Mutations in a minibinder against a Streptomyces sigma-70 region 4 protein

The target is an RNA polymerase sigma-70 region 4 domain-containing protein from Streptomyces.

Target sequence: MGDRGAAEERRTAEFGTFVAGASGRLLHLGALLTTEPFGTASPHSRPSDSHPTDSDTGPAAHRTDLELLPAARKLLLHALARTYAGWDLLRQEDPYDRTRRELVDRFSHTAHHHRRSRGGTLGPLAPHERVVLVLRLFEDVPQGQVAAMLGLSEERVTAVHERALETMHPLAVARFGRHPARTHG

Starting binder: MSTEEKIRFIKEVFREEEKEFMMKLLDIELKEKGLSEEERKELLELFDELWDENDGHAEETFRFIRKILNS

This is the structural model for those sequences.
Amino acid sequence: MGDRGAAEERRTAEFGTFVAGASGRLLHLGALLTTEPFGTASPHSRPSDSHPTDSDTGPAAHRTDLELLPAARKLLLHALARTYAGWDLLRQEDPYDRTRRELVDRFSHTAHHHRRSRGGTLGPLAPHERVVLVLRLFEDVPQGQVAAMLGLSEERVTAVHERALETMHPLAVARFGRHPARTHG
Amino acid sequence: MSTEEKIRFIKEVFREEEKEFMMKLLDIELKEKGLSEEERKELLELFDELWDENDGHAEETFRFIRKILNS
């Protein structure tokens, strides 16, 4: 009881510290993959939701978080559970890198649930294009490591990456207003 | 258009979205702690300033604001 209980408490505390520091970025990564929007809340009039019946305790706050980005949260919770299950076996691997790998793996195996855009920024991309673009440009993972992670050749990763760039570039330019150059007629 | 230029614009989208995403998460946490709309606005503006000073290190920015809330 004593030593095993103390060891379990330390592991749980270490994991909780990791989650507190990493979950925001990993949730964002998940939302980029699932194309769930997060910054486009319209100031629509839904004052009928003003009654505070959803909580007499802290569960209301937790429930509100779960309703936000449900597909991304599901991916994150799966990845976190996998990382916790192997916590004592991590050794030299960064828990962030392990959790990111678990999240991407789960997304890839369930990609059919995420084909249609939900309105997020990467909606124009196919699921496999989103994975490559996010790992390369959002997470700055080197191309060879992306290839190894996904089980693809580097040539395949390059082709997917370039296609994703072609799709996303015009949208990125339009979003930032002033265009670097105007095309001739 | 060069590949490097395309990457530059797309990375700017990601950087801006990361800031906005983290500010939205912070606002949710502040609202759950019961802060007024004005108090939340002030702390979100502080986040924005600290984000720039910390070169986008969201964890340090978030940790600093949490210390203020718990003091």
């Amino acid at each position: 009881m004593g030593d095993r209980g103390a060891a379990e408490e330390r592991r749980t505390a270490e994991f909780g510290t990791f989650v507190a520091g990493a979950s925001g970025r990993l949730l964002h990564l998940g939302a980029l993959l699932t194309t769930e929007p997060f910054g486009t809340a319209s100031p629509h009039s839904r004052p009928s939701d003003s009654h505070p019946t959803d909580s007499d305790t802290g569960p209301a706050a937790h429930r509100t978080d779960l309703e936000l980005l449900p597909a991304a949260r599901k991916l994150l919770l799966h990845a976190l559970a996998r990382t916790y299950a192997g916590w004592d076996l991590l050794r030299q691997e960064d828990p962030y890198d392990r959790t990111r790998r678990e999240l991407v793996d789960r997304f890839s195996h369930t990609a059919h649930h995420h084909r249609r855009s939900r309105g997020g920024t990467l909606g124009p991309l196919a699921p496999h294009e989103r994975v490559v673009l996010v790992l390369r440009l959002f997470e700055d993972v080197p191309q060879g490591q992306v290839a190894a992670m996904l089980g693809l050749s580097e040539e395949r990763v390059t082709a997917v990456h370039e296609r994703a760039l072609e799709t996303m570039h015009p949208l990125a330019v339009a979003r930032f207003g002033r265009h670097p150059a105007r095309t001739h007629g | 258009m060069s590949t490097e230029e395309k990457i530059r614009f797309i990375k700017e989208v990601f950087r801006e979205e990361e800031k906005e995403f983290m500010m939205k998460l912070l606002d949710i946490e502040l609202k759950e702690k019961g802060l007024s709309e004005e108090e939340r606005k002030e702390l979100l503006e502080l986040f924005d300033e600290l984000w720039d000073e910390n070169d986008g290190h969201a964890e340090e920015t978030f940790r600093f604001i949490r210390k203020i809330l718990n003091s």

Nothing here has been measured; every structure and every effect on binding is a model's prediction.

1. F14P+E20A+F21L comes out far behind the starting binder in the prediction. In the binder's first helix, Phe14 normally nestles among target Leu32, Leu122, Leu133, Leu137 and Phe138, and Phe21 against target Leu27, His28, Phe38 and Leu69, while Glu20 has no lasting partner. The mutant cannot be placed reliably, plausibly because both rings are gone and proline disrupts the helix. The starting binder remains the parent sequence.

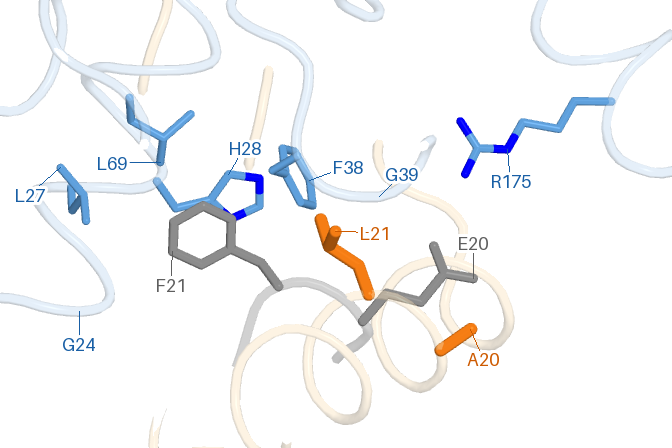
F21L and E20A are overlaid on the parent pose near target Leu27, His28, Phe38 and Leu69, with old side chains gray, new ones orange and target residues blue. In every panel, a dashed line is a polar contact in that particular model; the text goes by what most predictions agree on, which may be fewer bonds.

2. With I10M+V13R+E18W, predicted affinity decreases. Binder Met10 gains target Ala172 but gives up Leu137, and binder Arg13 leaves target Ala172 and Arg175 for Pro180. Binder Trp18 trades a salt bridge with target Arg25 for the patch that binder Phe21 occupies in the parent. The pose shifts and binder Phe14 loses target Leu32 and Leu122, suggesting that the larger side chains crowd the helix.

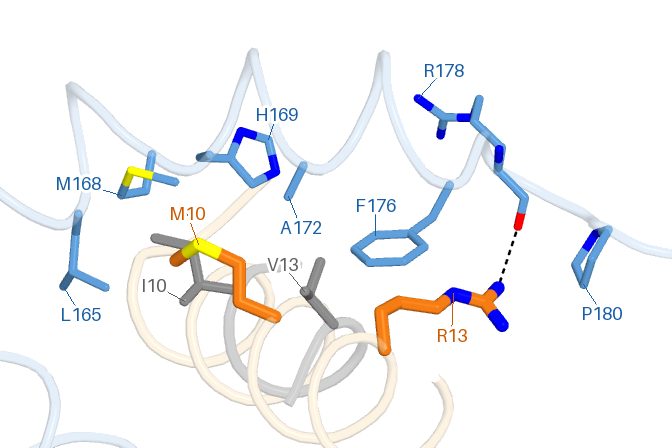
I10M and V13R are shown with target Leu165, Met168, Ala172, Phe176 and Pro180.

3. I7V+F14A+R66Q is predicted to be harmful. Binder Ala14 reaches only Phe138 of the target's hydrophobic pocket, and binder Val7 merely grazes target Leu165, where isoleucine covered Leu137 and Leu165. Binder position 66, in the third helix, skims target Ala20 either way. Lost nonpolar burial is the likely cost.

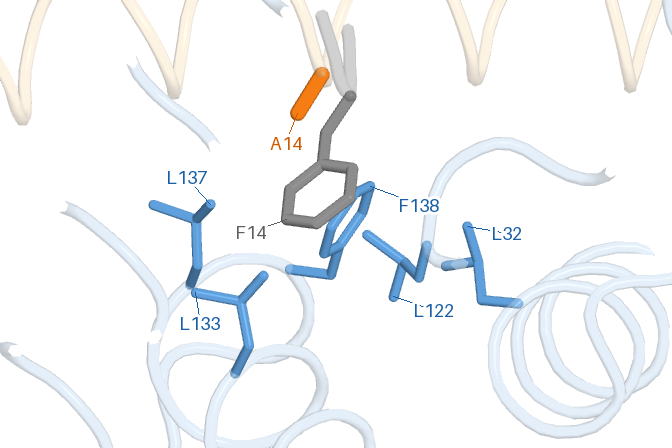
F14A is shown among target Leu32, Leu122, Leu133, Leu137 and Phe138.

4. F9M+I10T+E32K comes out behind in the prediction. Binder Met9 adds target Ala172 to its contact with Val173, and binder Lys32 removes a negative charge close to target Asp65. Binder Thr10, however, exchanges target Met168 and His169 for Leu133 and brings a hydroxyl among leucines. Burying that polar group may outweigh any gain.

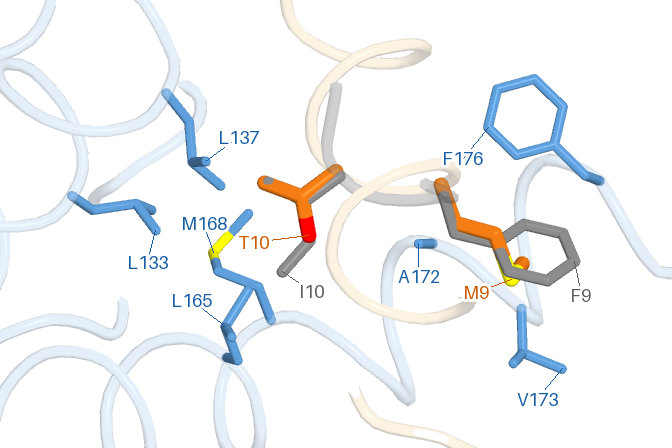
I10T and F9M appear beside target Leu133, Leu137, Leu165, Ala172 and Val173.

5. For E12Y+F14N+F21A, predicted affinity decreases sharply, and the model finds no dependable placement. In the parent sequence, Glu12 leans on target Phe176 while Phe14 and Phe21 fill their nonpolar sites. A polar amide and a methyl group are probably poor substitutes for those rings, though the tyrosine's share cannot be separated.

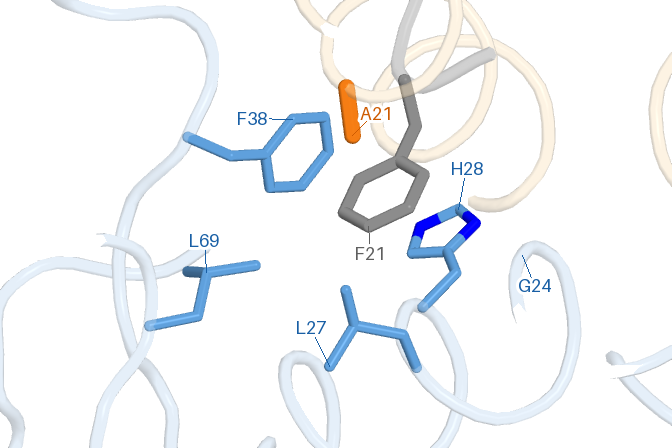
F21A is overlaid on the parent pose beside target Leu27, His28, Phe38 and Leu69.

6. K6F+F14L+E18K is predicted to be very harmful, leaving the binding geometry uncertain. The mutations remove the salt bridges from binder Lys6 to target Glu166 and from binder Glu18 to target Arg25, the latter now a potential repulsion. Binder Leu14 remains hydrophobic but may fill the pocket less completely than phenylalanine.

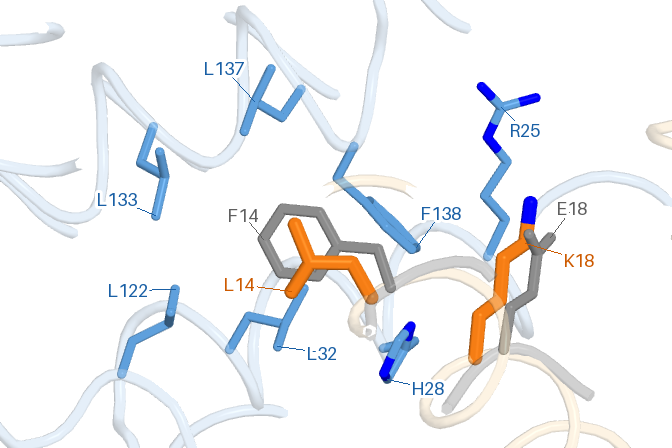
F14L and E18K are shown with target Arg25, His28, Leu133, Leu137 and Phe138.

7. F9K+E18D+E59D comes out ahead in the prediction and becomes the parent sequence. The shorter binder Asp18 keeps the salt bridge to target Arg25, adds a hydrogen bond to His28 and rests against His28 and Phe138. In the binder's third helix, Asp59 meets target Arg25, where glutamate only brushed Gly21. These gains seem to outweigh the contact with target Val173 that binder Lys9 gives up.

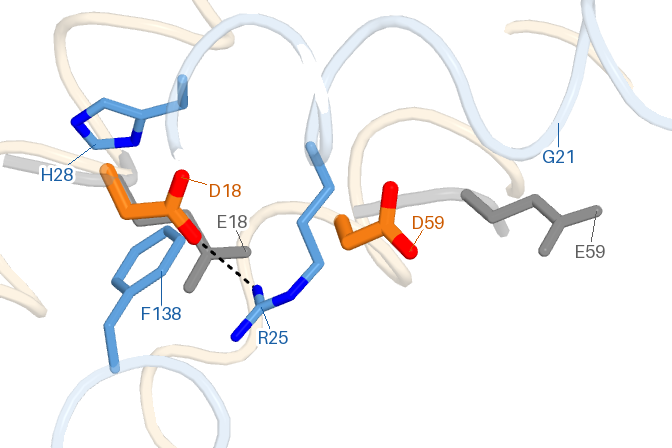
E18D and E59D appear with target Gly21, Arg25, His28 and Phe138.

8. Predicted affinity decreases with E17M+D18S+R66I. Binder Met17 touches target Leu32 and Thr121 but loses glutamate's hydrogen bond to Thr121 and salt bridge to Arg175. Binder Ser18 forfeits the bonds to target Arg25 and His28, and binder Ile66 the hydrogen bond to the target's Ala20 backbone. A new salt bridge between binder Lys31 and target Asp65 apparently cannot repay these polar losses.

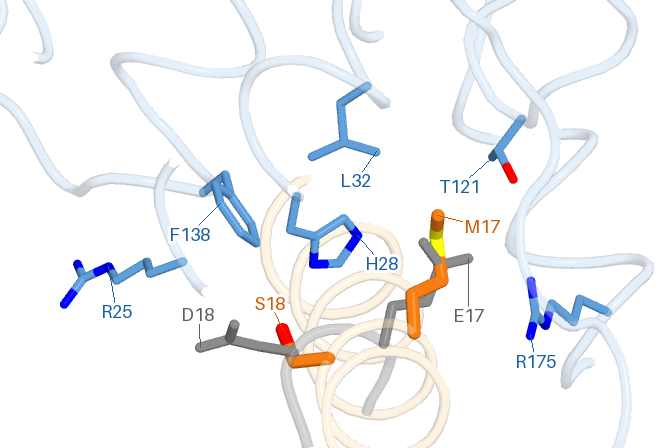
E17M and D18S are shown near target Arg25, His28, Leu32, Thr121 and Arg175.

9. K11R+E20H+W51F is predicted to be helpful, and all three mutations are carried forward. Binder Arg11, like lysine, lies across target Leu137 and pairs with Asp140. Binder His20 settles on target Gly39, which glutamate hardly reached, and binder Met22 gains target Arg25. Position 51, in the binder's second helix, has no persistent target contact before or after. These modest changes do not single out a cause.

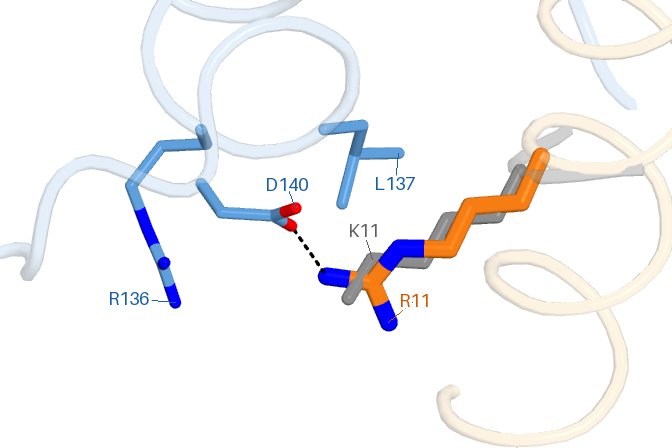
K11R is shown beside target Arg136, Leu137 and Asp140.

10. I10F+E17D+I28L comes out far behind in the prediction. The binder moves, and its positions 10 and 28 lose their target partners: Leu137, Leu165 and Met168 for the first, Phe38 for the second. Binder Asp17 bonds to target His28 in place of Thr40, Thr121 and Arg175. The ring may be too bulky for isoleucine's site, and aspartate too short for glutamate's partners.

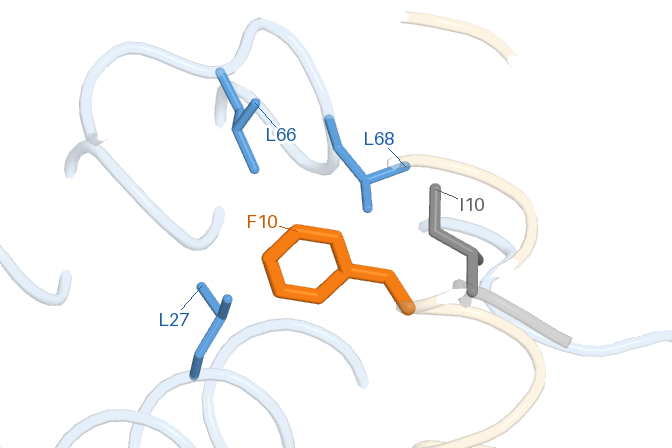
I10F is shown with the parent binder overlaid on the mutant's pose, near target Leu27, Leu66 and Leu68.

11. E12A+K19Y+K24N is predicted to be harmful. Binder Ala12 retains target Phe176, binder position 19 still has no regular partner, and binder Asn24 adds target Gly39 and Pro43 to Phe38. The pose shifts, lifting binder Met22 off target Gly24 and Arg25, while binder Phe62 reaches that glycine and binder Asp59 forms a salt bridge with that arginine. This mixed exchange does not clearly explain the result.

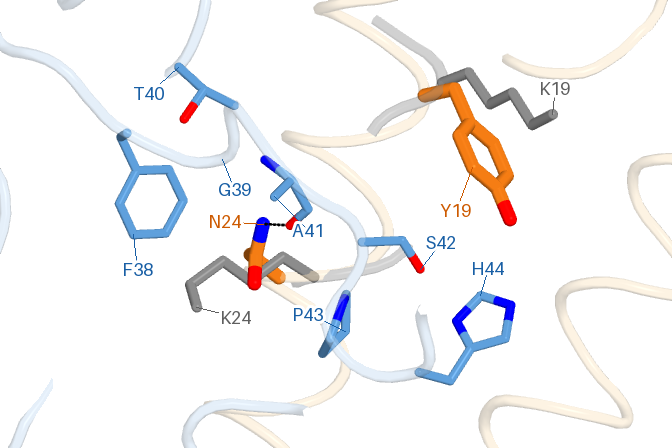
K24N and K19Y appear with the target segment from Phe38 to His44.

12. With I10F+H20E+D59Q, predicted affinity decreases steeply, and no trustworthy pose emerges. The parent's His20 rests on target Gly39 and its Asp59 on target Arg25, and both contacts could suffer. The mutation shared with mutant 10, however, is I10F, which strengthens the suspicion that the site formed by target Leu137, Leu165 and Met168 has no room for a ring.

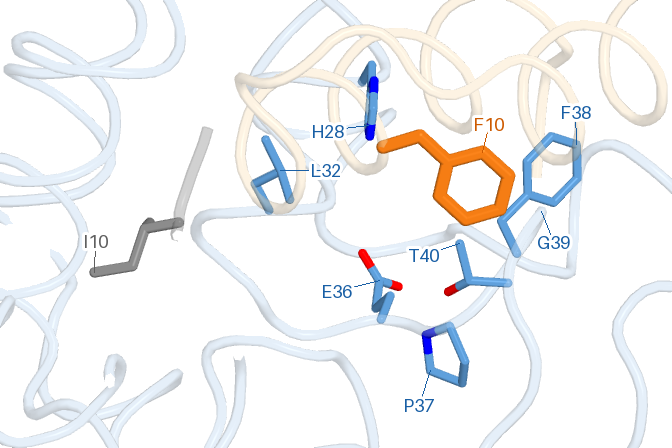
I10F is overlaid on the parent pose, with target His28, Leu32 and Glu36 through Thr40 drawn.

13. E12Q+E17Q+R63E comes out behind in the prediction. Binder Gln17 keeps the hydrogen bond to target Thr121 but loses Thr40 and the salt bridge to Arg175, which suggests that charge matters here as well as length. Other losses may contribute: binder Gln12 and Glu63 make only glancing contact with target Phe176 and Gly21, respectively, and binder His20 leaves target Gly39.

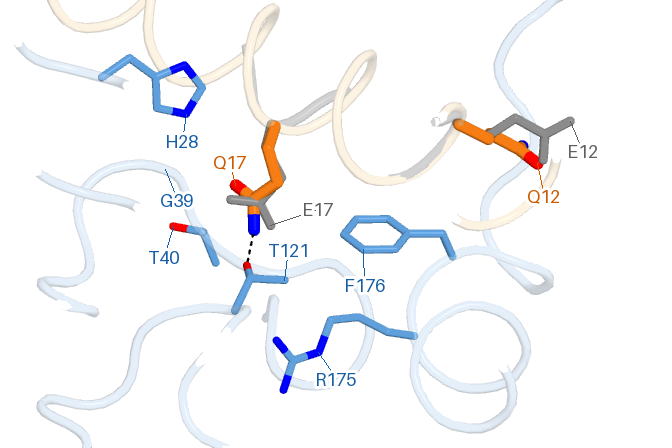
E17Q and E12Q are shown with target Thr40, Thr121, Arg175 and Phe176.

14. I7V+R11K+D59S is predicted to be harmless, with no clear gain, so the parent sequence stays. Binder Val7 still covers target Leu137 and Leu165, binder Lys11 still pairs with target Asp140, and binder Ser59 loosens the contact with target Arg25. The tolerance of I7V here points toward F14A as the likelier liability in mutant 3.

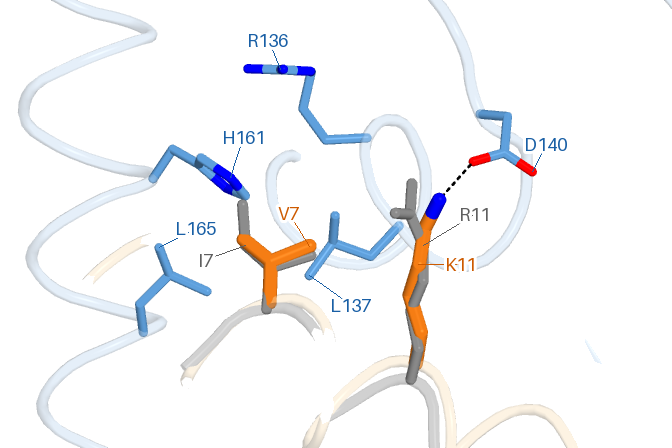
I7V and R11K appear beside target Leu137, Asp140 and Leu165.

15. K9T+R11I+L25M is predicted to be very harmful. Binder Ile11 keeps target Leu137 but cannot pair with Asp140. Binder Met25 and Met22 come away from target Gly24, binder Ile28 from target Phe38, and binder Arg63 from target Gly21. These losses apparently exceed the value of binder Thr9 settling on target Ala172 and Val173 and of binder Lys24 pairing with target Asp65.

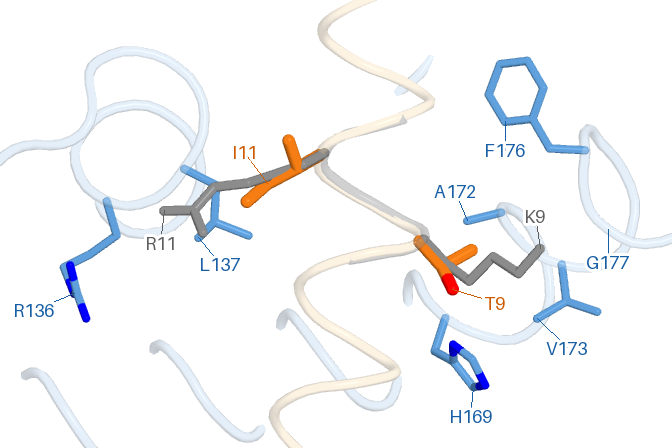
K9T and R11I are shown near target Leu137, Ala172, Val173 and Phe176.

16. With I10V+E12A+N54G, predicted affinity increases, and the mutations are kept. Binder Val10 holds isoleucine's partners and adds target Leu133, binder Ala12 adds target Pro180 to Phe176, and binder Phe14 gains target Val134. Position 54, in a binder loop, stays clear of the target, but nearby His57 now hydrogen-bonds to target Arg25, while binder Asp18 loses target His28. Smaller side chains may seat the helix better, and glycine may let the loop adjust. No mutation can be credited alone, and E12A also occurs in the unfavorable mutant 11.

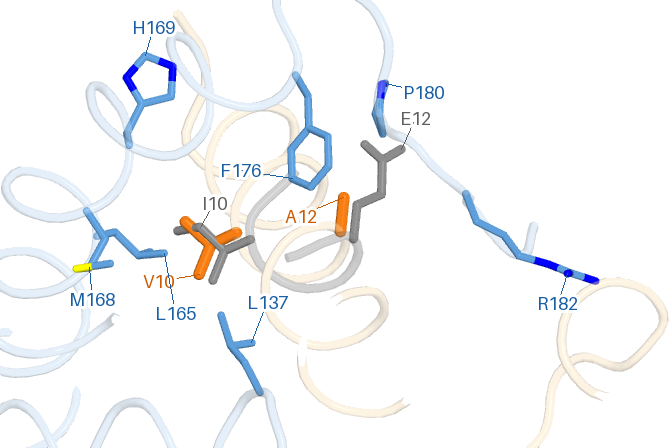
I10V and E12A appear with target Leu137, Leu165, Met168, Phe176 and Pro180.

Mutant 16 is the best design overall and comes out far ahead of the starting binder in the prediction, with a confidently modelled interface. It carries F9K+I10V+K11R+E12A+E18D+E20H+W51F+N54G+E59D.

Final binder: MSTEEKIRKVRAVFREEDKHFMMKLLDIELKEKGLSEEERKELLELFDELFDEGDGHADETFRFIRKILNS

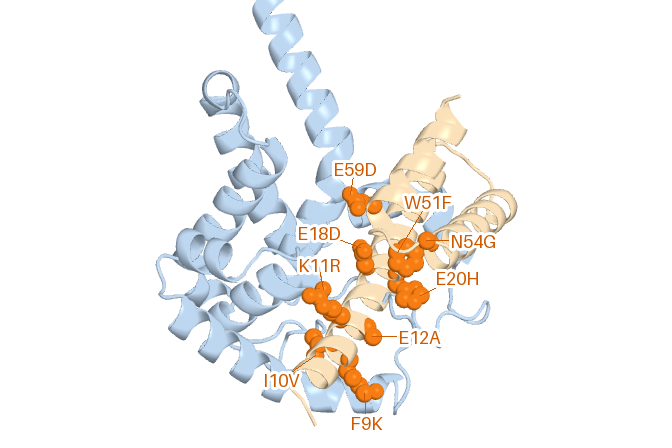
The whole final complex is shown with the target pale blue, the binder pale orange and the side chains that differ from the start as orange spheres.

The predictions favor a binder whose first helix lays a closely fitted nonpolar face on the target, although each preference is inferred from mutations made in groups. Binder Phe14 fills the leucine-rich pocket beside target Phe138, and binder Phe21 covers target Leu27, His28, Phe38 and Leu69; every mutant replacing either falls behind. Binder positions 7 and 10 suit isoleucine or valine against target Leu137 and Leu165, and a compact binder Val13 suits target Ala172 and Phe176.

Around this core, the predictions favor complementary charges: binder Lys6 for target Glu166, lysine or arginine at binder position 11 for target Asp140, and binder Glu17 for target Arg175 and Thr121. Aspartate is the favored residue at binder position 18, although in the final design target Arg25 is held by binder His57 and Asp59. The binder's third helix adds hydrogen bonds from Arg63 and Arg66 to the target backbone at Gly21 and Ala20. In the binder, the predictions argue against losing either central phenylalanine, placing an aromatic or polar side chain at position 10, shortening or neutralizing Glu17, and removing the positive charge at position 11.